Minibinder substitutions against a Lactobacillus crispatus mucin-binding protein

The target was a mucin-binding protein from Lactobacillus crispatus, possibly a single domain of it.

Target sequence: MNRSVTYERTVNFVDETGKQMADPEKQNLTFNQTGDKDLATDTIKWAPVDSQSFEEVAAKNVAGYTSDKQAISAETVMPSDGDFSENHTENLKIT

Starting binder sequence: NEEEEPEEPEKPGETEEERKARKERRIRWLTNRIIRLEAKMIAVIKDLMAWLAKVKDPEARERLIKLAADEFGSAFRRYMRAQARLIEVLAEP

This is the structural model for those sequences.
């Protein structure tokens, strides 16, 4: 048996009025698991999943602008059993 | 984000003490995640209010509101999932 889930993180680069200064950075992680049905218990035994990480997103320098926001930190993700029921999203900004 | 570790799987041959300790770590991790998500949601609203106090152009205010709504919405969904998961963990024997 197989299941998968995707985590998406979107980082918007905006000025002091909320206007986009650059194309957003989109980061995706996809987790795939294979599982075997345990006929003795009638349950699925999923193979272990390794964690994956979103990489840090640095502030962008735009002509005439100095960002006062720090980078968006790296984030390590390891899905739990319940997390495979739907995909996950996060929206962030750097000003 | 220092505490990005998900829940640990049950190990074969685990003692009762080990199982209880694992459950307590999962509860602590989820509780801390919920607190951080609550703080993030509050910070998003405070940040928006500060921006709207300074920015008067209607189009700019609309953009700022939409950005805040997107940030809040994703944090809220993560918060609700963490709460649902904590309830499940607390109900485990």
């Amino acid at each position: 048996m197989n299941r998968s889930v995707t985590y998406e993180r979107t980082v918007n680069f905006v000025d002091e009025t909320g206007k986009q200064m650059a194309d957003p950075e989109k980061q995706n992680l996809t987790f795939n698991q294979t599982g075997d049905k345990d006929l003795a218990t009638d349950t699925i035994k999923w193979a272990p999943v390794d964690s994956q990480s979103f990489e840090e997103v640095a502030a962008k320098n735009v002509a005439g602008y100095t960002s006062d926001k720090q980078a968006i930190s790296a984030e390590t993700v390891m899905p739990s059993d319940g997390d495979f029921s739907e995909n996950h999203t996060e929206n962030l900004k750097i000003t | 984000n220092e505490e990005e570790e998900p829940e640990e799987p049950e190990k074969p041959g685990e003692t009762e003490e080990e199982r209880k300790a694992r459950k307590e770590r999962r509860i602590r991790w989820l509780t801390n995640r919920i607190i951080r998500l609550e703080a993030k949601m509050i910070a998003v609203i405070k940040d928006l209010m500060a921006w709207l106090a300074k920015v008067k152009d209607p189009e700019a205010r609309e953009r700022l509101i939409k950005l805040a709504a997107d940030e809040f919405g994703s944090a809220f969904r993560r918060y609700m999932r963490a709460q649902a998961r904590l309830i499940e963990v607390l109900a485990e024997p």

All structures were computer models of the binder with its target, and the binding outcomes were predicted from them rather than measured.

The first candidate put isoleucine in place of Arg77 and alanine in place of Arg78, in the binder's second helix, and predicted affinity decreased. Arg77 had only grazed the target's Thr89, but Arg78 had formed salt bridges with its Glu75 and Glu90. No reliable pose emerged. Losing a positive charge beside those acids was the likelier cause, though neither substitution was tested alone.

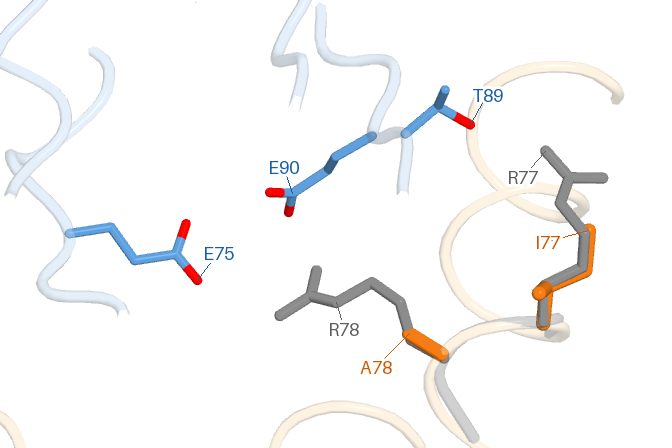
Isoleucine at 77 and alanine at 78 near the target's Glu75, Thr89 and Glu90, with old side chains gray, new ones orange and target residues blue. Dashes in these pictures mark polar contacts in a single prediction; a bond that most other predictions lack is treated as absent in the text.

Phenylalanine in place of Trp51, in the first helix, increased predicted affinity sharply. Tryptophan had rested against the target's Glu16 and Thr95, while phenylalanine kept only Glu16. Elsewhere, the binder's Pro6 and Pro9 gained contacts with the target's Thr76 and Met78, respectively. The smaller ring may have let the binder settle more comfortably. This candidate became the parent sequence.

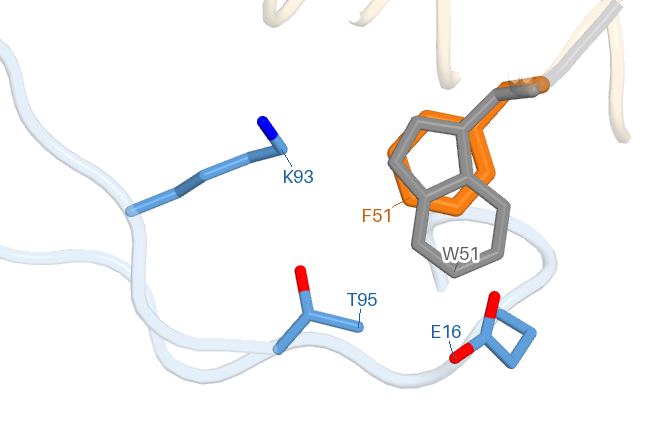
Phenylalanine at 51 with the target's Glu16, Lys93 and Thr95.

With asparagine in place of Asp70, in the second helix, predicted affinity decreased. Aspartate had packed against the target's Asn91, whereas the neutral amide made no lasting contact and the binder shifted. The negative charge may have helped position the helix. Asp70 was retained.

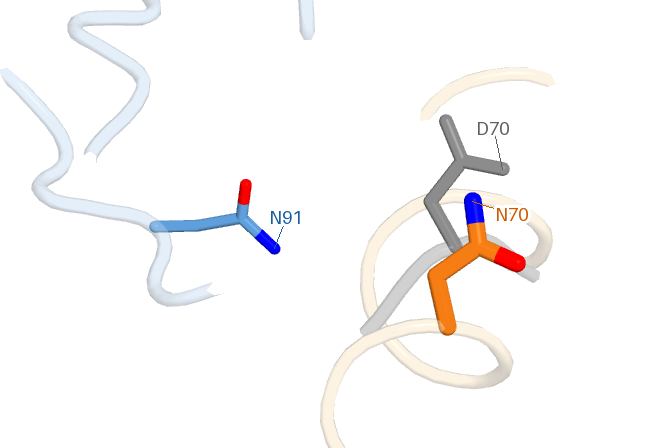
Asparagine at 70 with the target's Asn91.

Tryptophan in place of Leu67, together with glutamate in place of Asp70, brought a large decrease in predicted affinity. Leu67 had fitted against the target's Asn12, Val14 and Gly18, and Asp70 against Asn91. The candidate could not be placed with confidence. Both replacements were larger and may have crowded the interface, but their effects could not be separated.

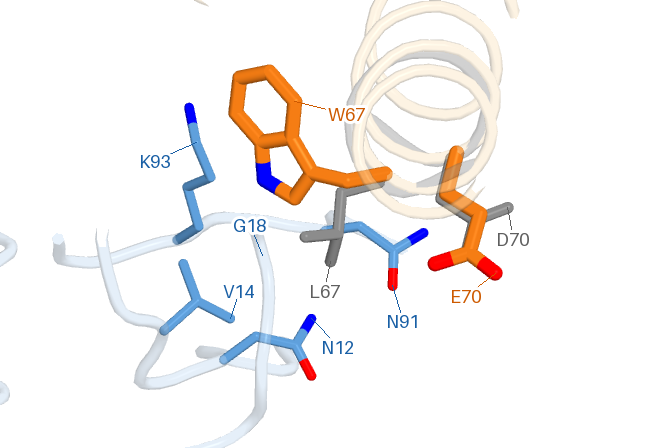
Tryptophan at 67 and glutamate at 70, overlaid on the parent pose, with the target's Asn12, Val14, Gly18, Asn91 and Lys93.

Predicted affinity decreased steeply with asparagine in place of Glu71. From the second helix, glutamate had packed against the target's Leu92 and Lys93, making both a salt bridge and a backbone hydrogen bond to the lysine. The model found no dependable pose with asparagine, which presumably lacked the reach and charge for that role.

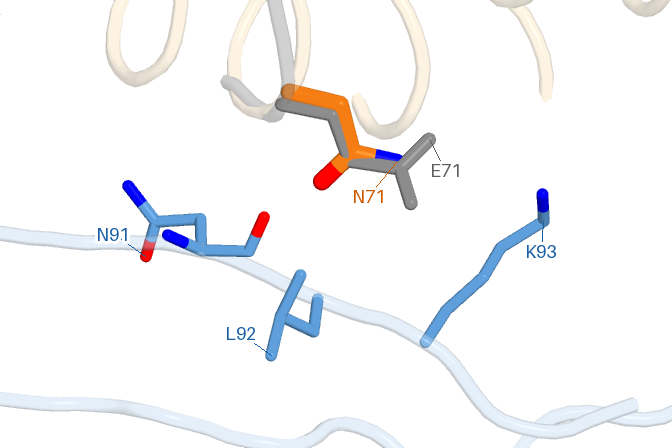
Asparagine at 71, overlaid on the parent pose, with the target's Asn91, Leu92 and Lys93.

Another candidate combined histidine in place of Glu5, in the N-terminal loop, with isoleucine in place of Gln83, in the second helix. Predicted affinity decreased. Glu5 had brushed the target's Thr76, and histidine lay against Met78 instead, while neither residue at 83 engaged the target. The binder moved, and its Leu67 lost touch with the target's Asn12, which may have offset the new packing.

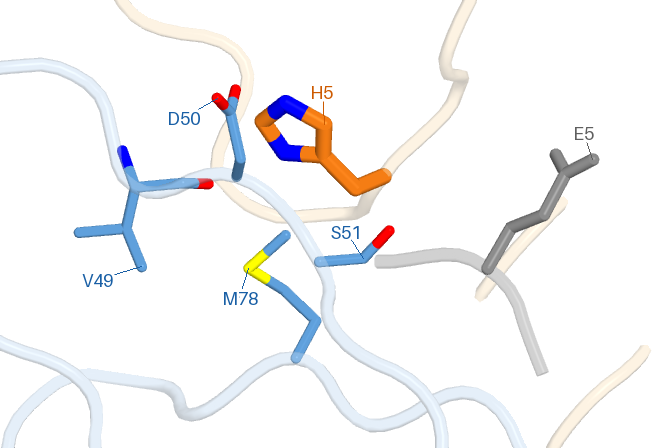
Histidine at 5, with the old binder overlaid on the new pose, near the target's Val49, Asp50, Ser51 and Met78.

Glycine in place of Pro6, paired with asparagine in place of Asp70, also decreased predicted affinity. Proline had packed on the target's Thr76 and Met78, but glycine only skimmed Met78. Asn70 kept the contact with the target's Asn91 this time. Since it had already lowered the prediction alone, the result could not be pinned on glycine.

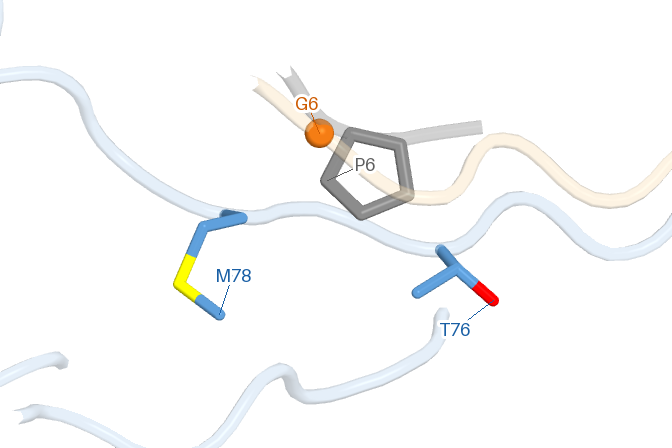
Glycine at 6 with the target's Thr76 and Met78.

Tyrosine in place of Asn1 and histidine in place of Arg85 decreased predicted affinity markedly. At the binder's N-terminus, a backbone hydrogen bond to the target's Ser73 disappeared. In the second helix, histidine hardly reached the target's Ser80, where the longer arginine had packed. The pose shifted, and either loss could have contributed.

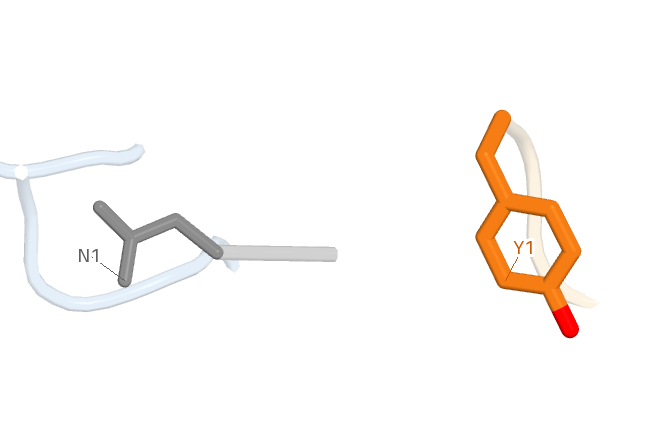
Tyrosine at 1, with the old binder overlaid on the new pose and no target residue close enough to show.

When glutamate was put in place of Ile35, in the first helix, predicted affinity decreased. Neither residue had a steady target contact, yet the binder's Pro6 and Pro9 lost their packing on the target's Thr76 and Met78. Exchanging a hydrophobic side chain for a charged one may have disturbed the binder's own structure. The parent sequence still carried only the Phe51 substitution.

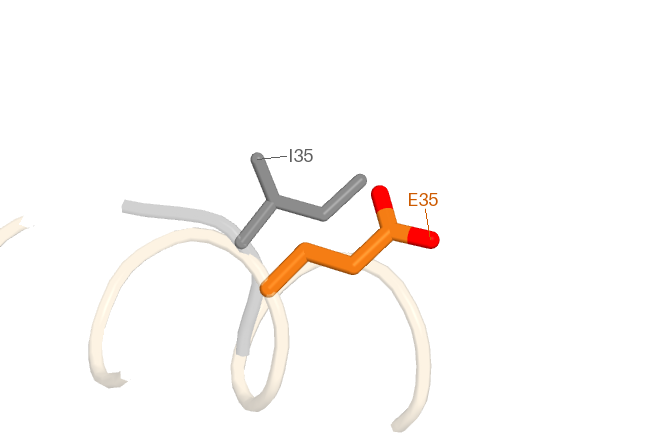
Glutamate at 35, with no target residue close enough to show.

Histidine in place of Glu5, now with threonine in place of Val55 in the loop between the helices, increased predicted affinity. Histidine lost glutamate's faint contact with the target's Thr76, and threonine, like valine, merely grazed its Glu16. The binder's Glu7 gained packing on the target's Met78, and its Glu4 no longer lay near the target's Glu75. Relief of that repulsion may have helped, though neither substitution could be credited alone. Both entered the parent sequence.

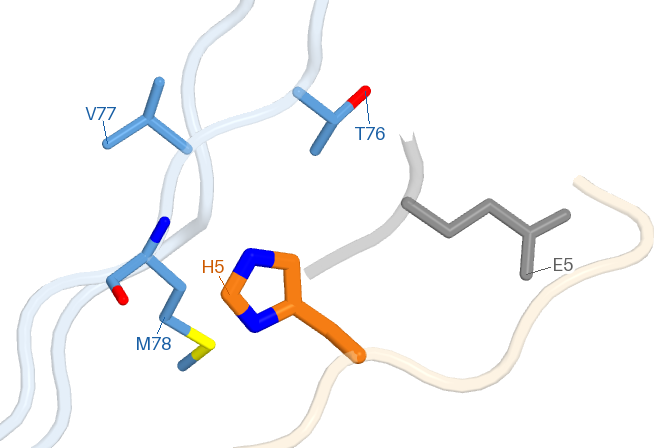
Histidine at 5, with the old binder overlaid on the new pose, near the target's Thr76, Val77 and Met78.

Glutamate in place of the binder's Leu90 left predicted affinity essentially unchanged. This position, late in the second helix, had no stable target contact with either side chain, which probably explained its tolerance. The substitution was not kept.

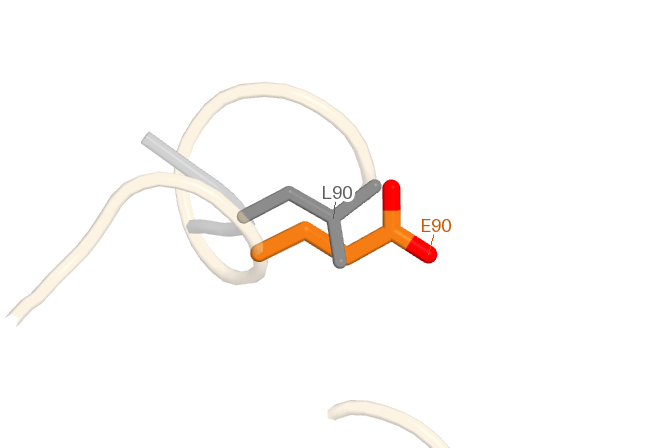
Glutamate at binder position 90, with no target residue close enough to show.

A large decrease in predicted affinity followed methionine in place of Ala60. Early in the second helix, alanine had sat against Thr17 in a target loop. Methionine yielded no credible pose, suggesting that this close approach left little room for a long side chain.

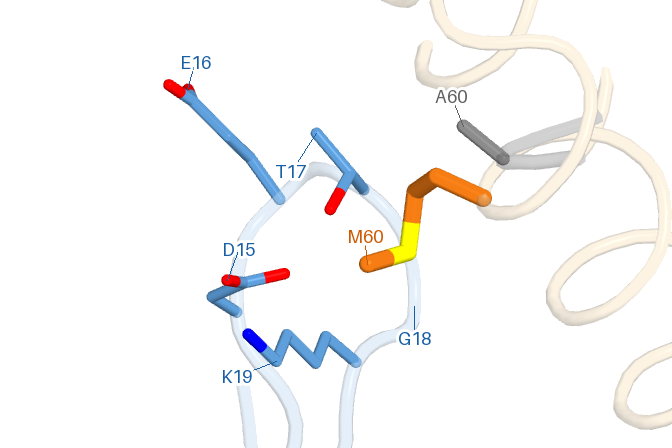
Methionine at 60, overlaid on the parent pose, with the target's loop from Asp15 to Lys19.

Glycine in place of Pro6 and isoleucine in place of Gln83 together increased predicted affinity. In this background, neither position held a target contact before or after, but the binder's His5 gained packing on the target's Ser51. Glycine's flexibility may have helped the loop settle, although the contacts did not establish the cause. Both substitutions were carried into the parent sequence.

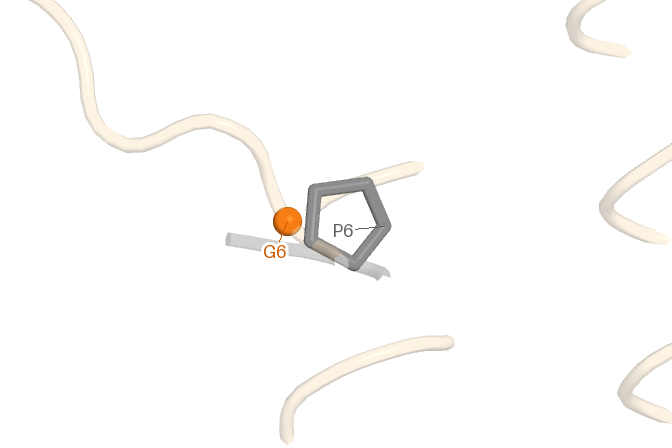
Glycine at 6, with no target residue close enough to show.

Serine in place of Asn1, with lysine in place of Arg63, decreased predicted affinity substantially. Asn1 had scarcely met the target's Ala74. Arg63, in the second helix, had hydrogen-bonded to the side chain and backbone of the target's Thr17 and packed along Gly18 and Lys19. No reliable pose remained. Lysine preserved the charge but lacked arginine's branched hydrogen-bonding group, a plausible but untested explanation.

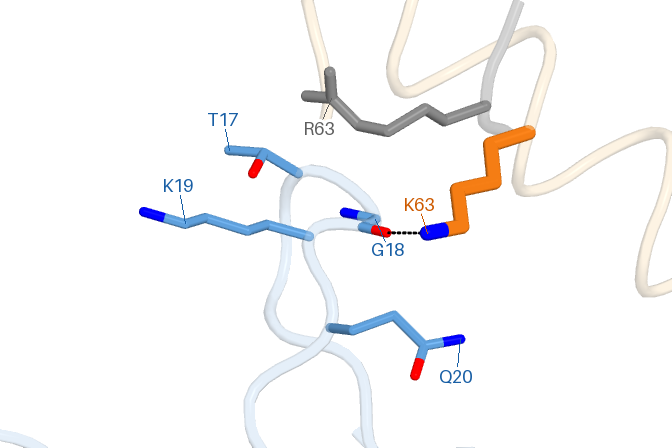
Lysine at 63 with the target's Thr17, Gly18, Lys19 and Gln20.

With proline in place of Ala60 and leucine in place of Arg85, predicted affinity decreased sharply. Proline still touched the target's Thr17, but leucine lost arginine's contact with Ser80. The binder shifted, and its His5 left the target's Ser51, Thr76 and Met78. Proline may have strained the helix, though the loss at 85 could also have mattered.

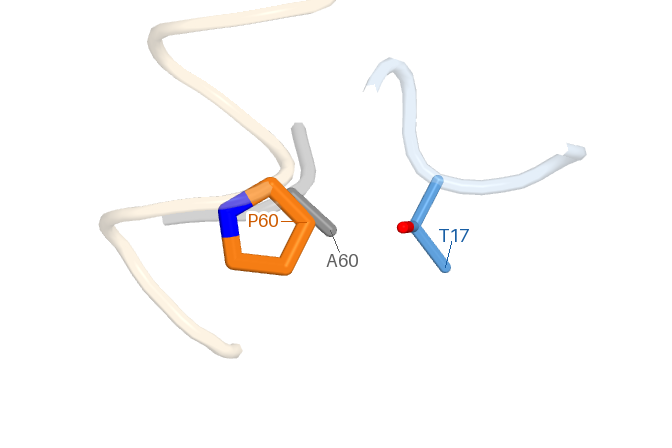
Proline at 60 with the target's Thr17.

Tyrosine in place of Asn1 and glutamate in place of Leu67 produced a steep decrease in predicted affinity. Asn1 had been marginal to the interface, whereas Leu67 had covered the target's Asn12, Val14 and Gly18. The pose became uncertain. A charge probably suited that partly nonpolar patch poorly, although tyrosine's share was unknown.

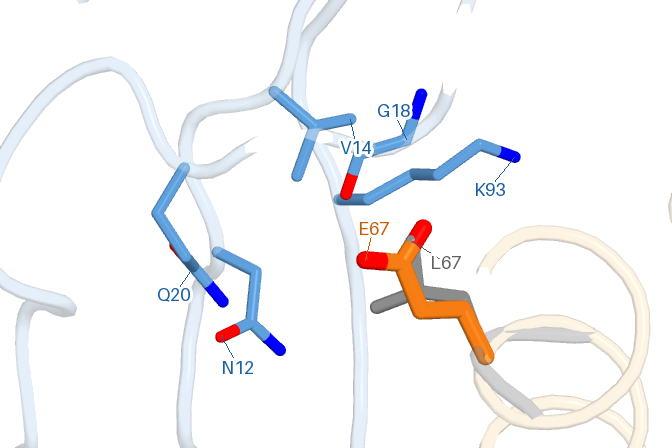
Glutamate at 67, overlaid on the parent pose, with the target's Asn12, Val14, Gly18, Gln20 and Lys93.

Predicted affinity decreased greatly with glutamine in place of Asn1 and valine in place of Glu7. Glutamine lost the slight contact with the target's Ala74, and the shorter valine barely reached Met78, where glutamate had packed. The pose changed and the binder's His5 lost its contacts, suggesting that the loop's fit depended on one or both original residues.

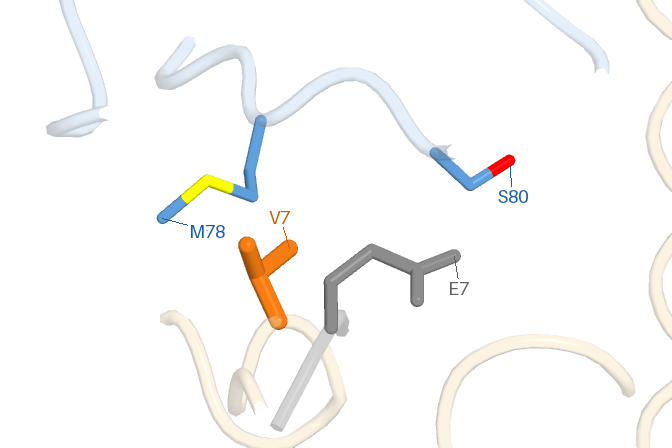
Valine at 7 with the target's Met78 and Ser80.

The best design carried His5, Gly6, Phe51, Thr55 and Ile83. Its predicted affinity was far higher than that of the starting binder, and its interface was modeled with confidence.

Final binder sequence: NEEEHGEEPEKPGETEEERKARKERRIRWLTNRIIRLEAKMIAVIKDLMAFLAKTKDPEARERLIKLAADEFGSAFRRYMRAIARLIEVLAEP

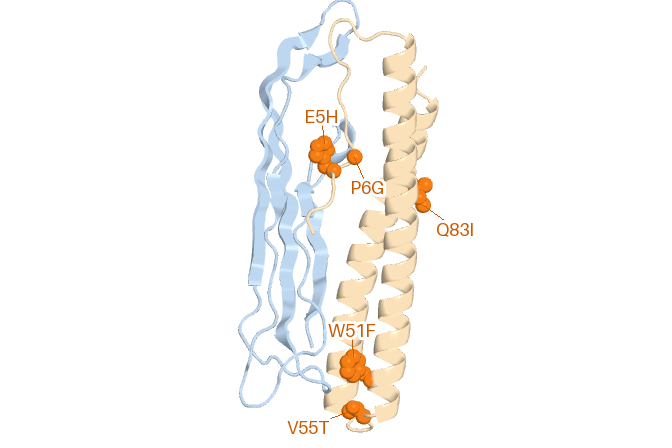
The final complex, with the target pale blue, the binder pale orange and side chains that differ from the start as orange spheres.

Overall, the predictions favored keeping the face of the binder's second helix intact. Against the target's Asn12 to Lys19 stretch, that meant a small alanine at 60, a hydrogen-bonding arginine at 63 and leucines at 64 and 67, though 64 was never varied. Along the target's Glu90 to Lys93 strand, it meant aspartate at 70, a long acidic side chain at 71 for Lys93, and arginine at 78 for Glu75 and Glu90. Phenylalanine was preferred to tryptophan at binder position 51. The binder's His5 and Glu7 packed around the target's Met78, and its Arg85 reached Ser80.

The predictions disfavored extra bulk at 60, neutral amides at 70 or 71, and a negative charge at 35. Less certainly, because the evidence came from paired substitutions, they argued against bulk or charge at 67 and against replacing Asn1 or the arginines at 63, 78 and 85. His5, Gly6 and Ile83 each appeared in candidates with both higher and lower predicted affinity, so they were favored only in the combinations that were kept.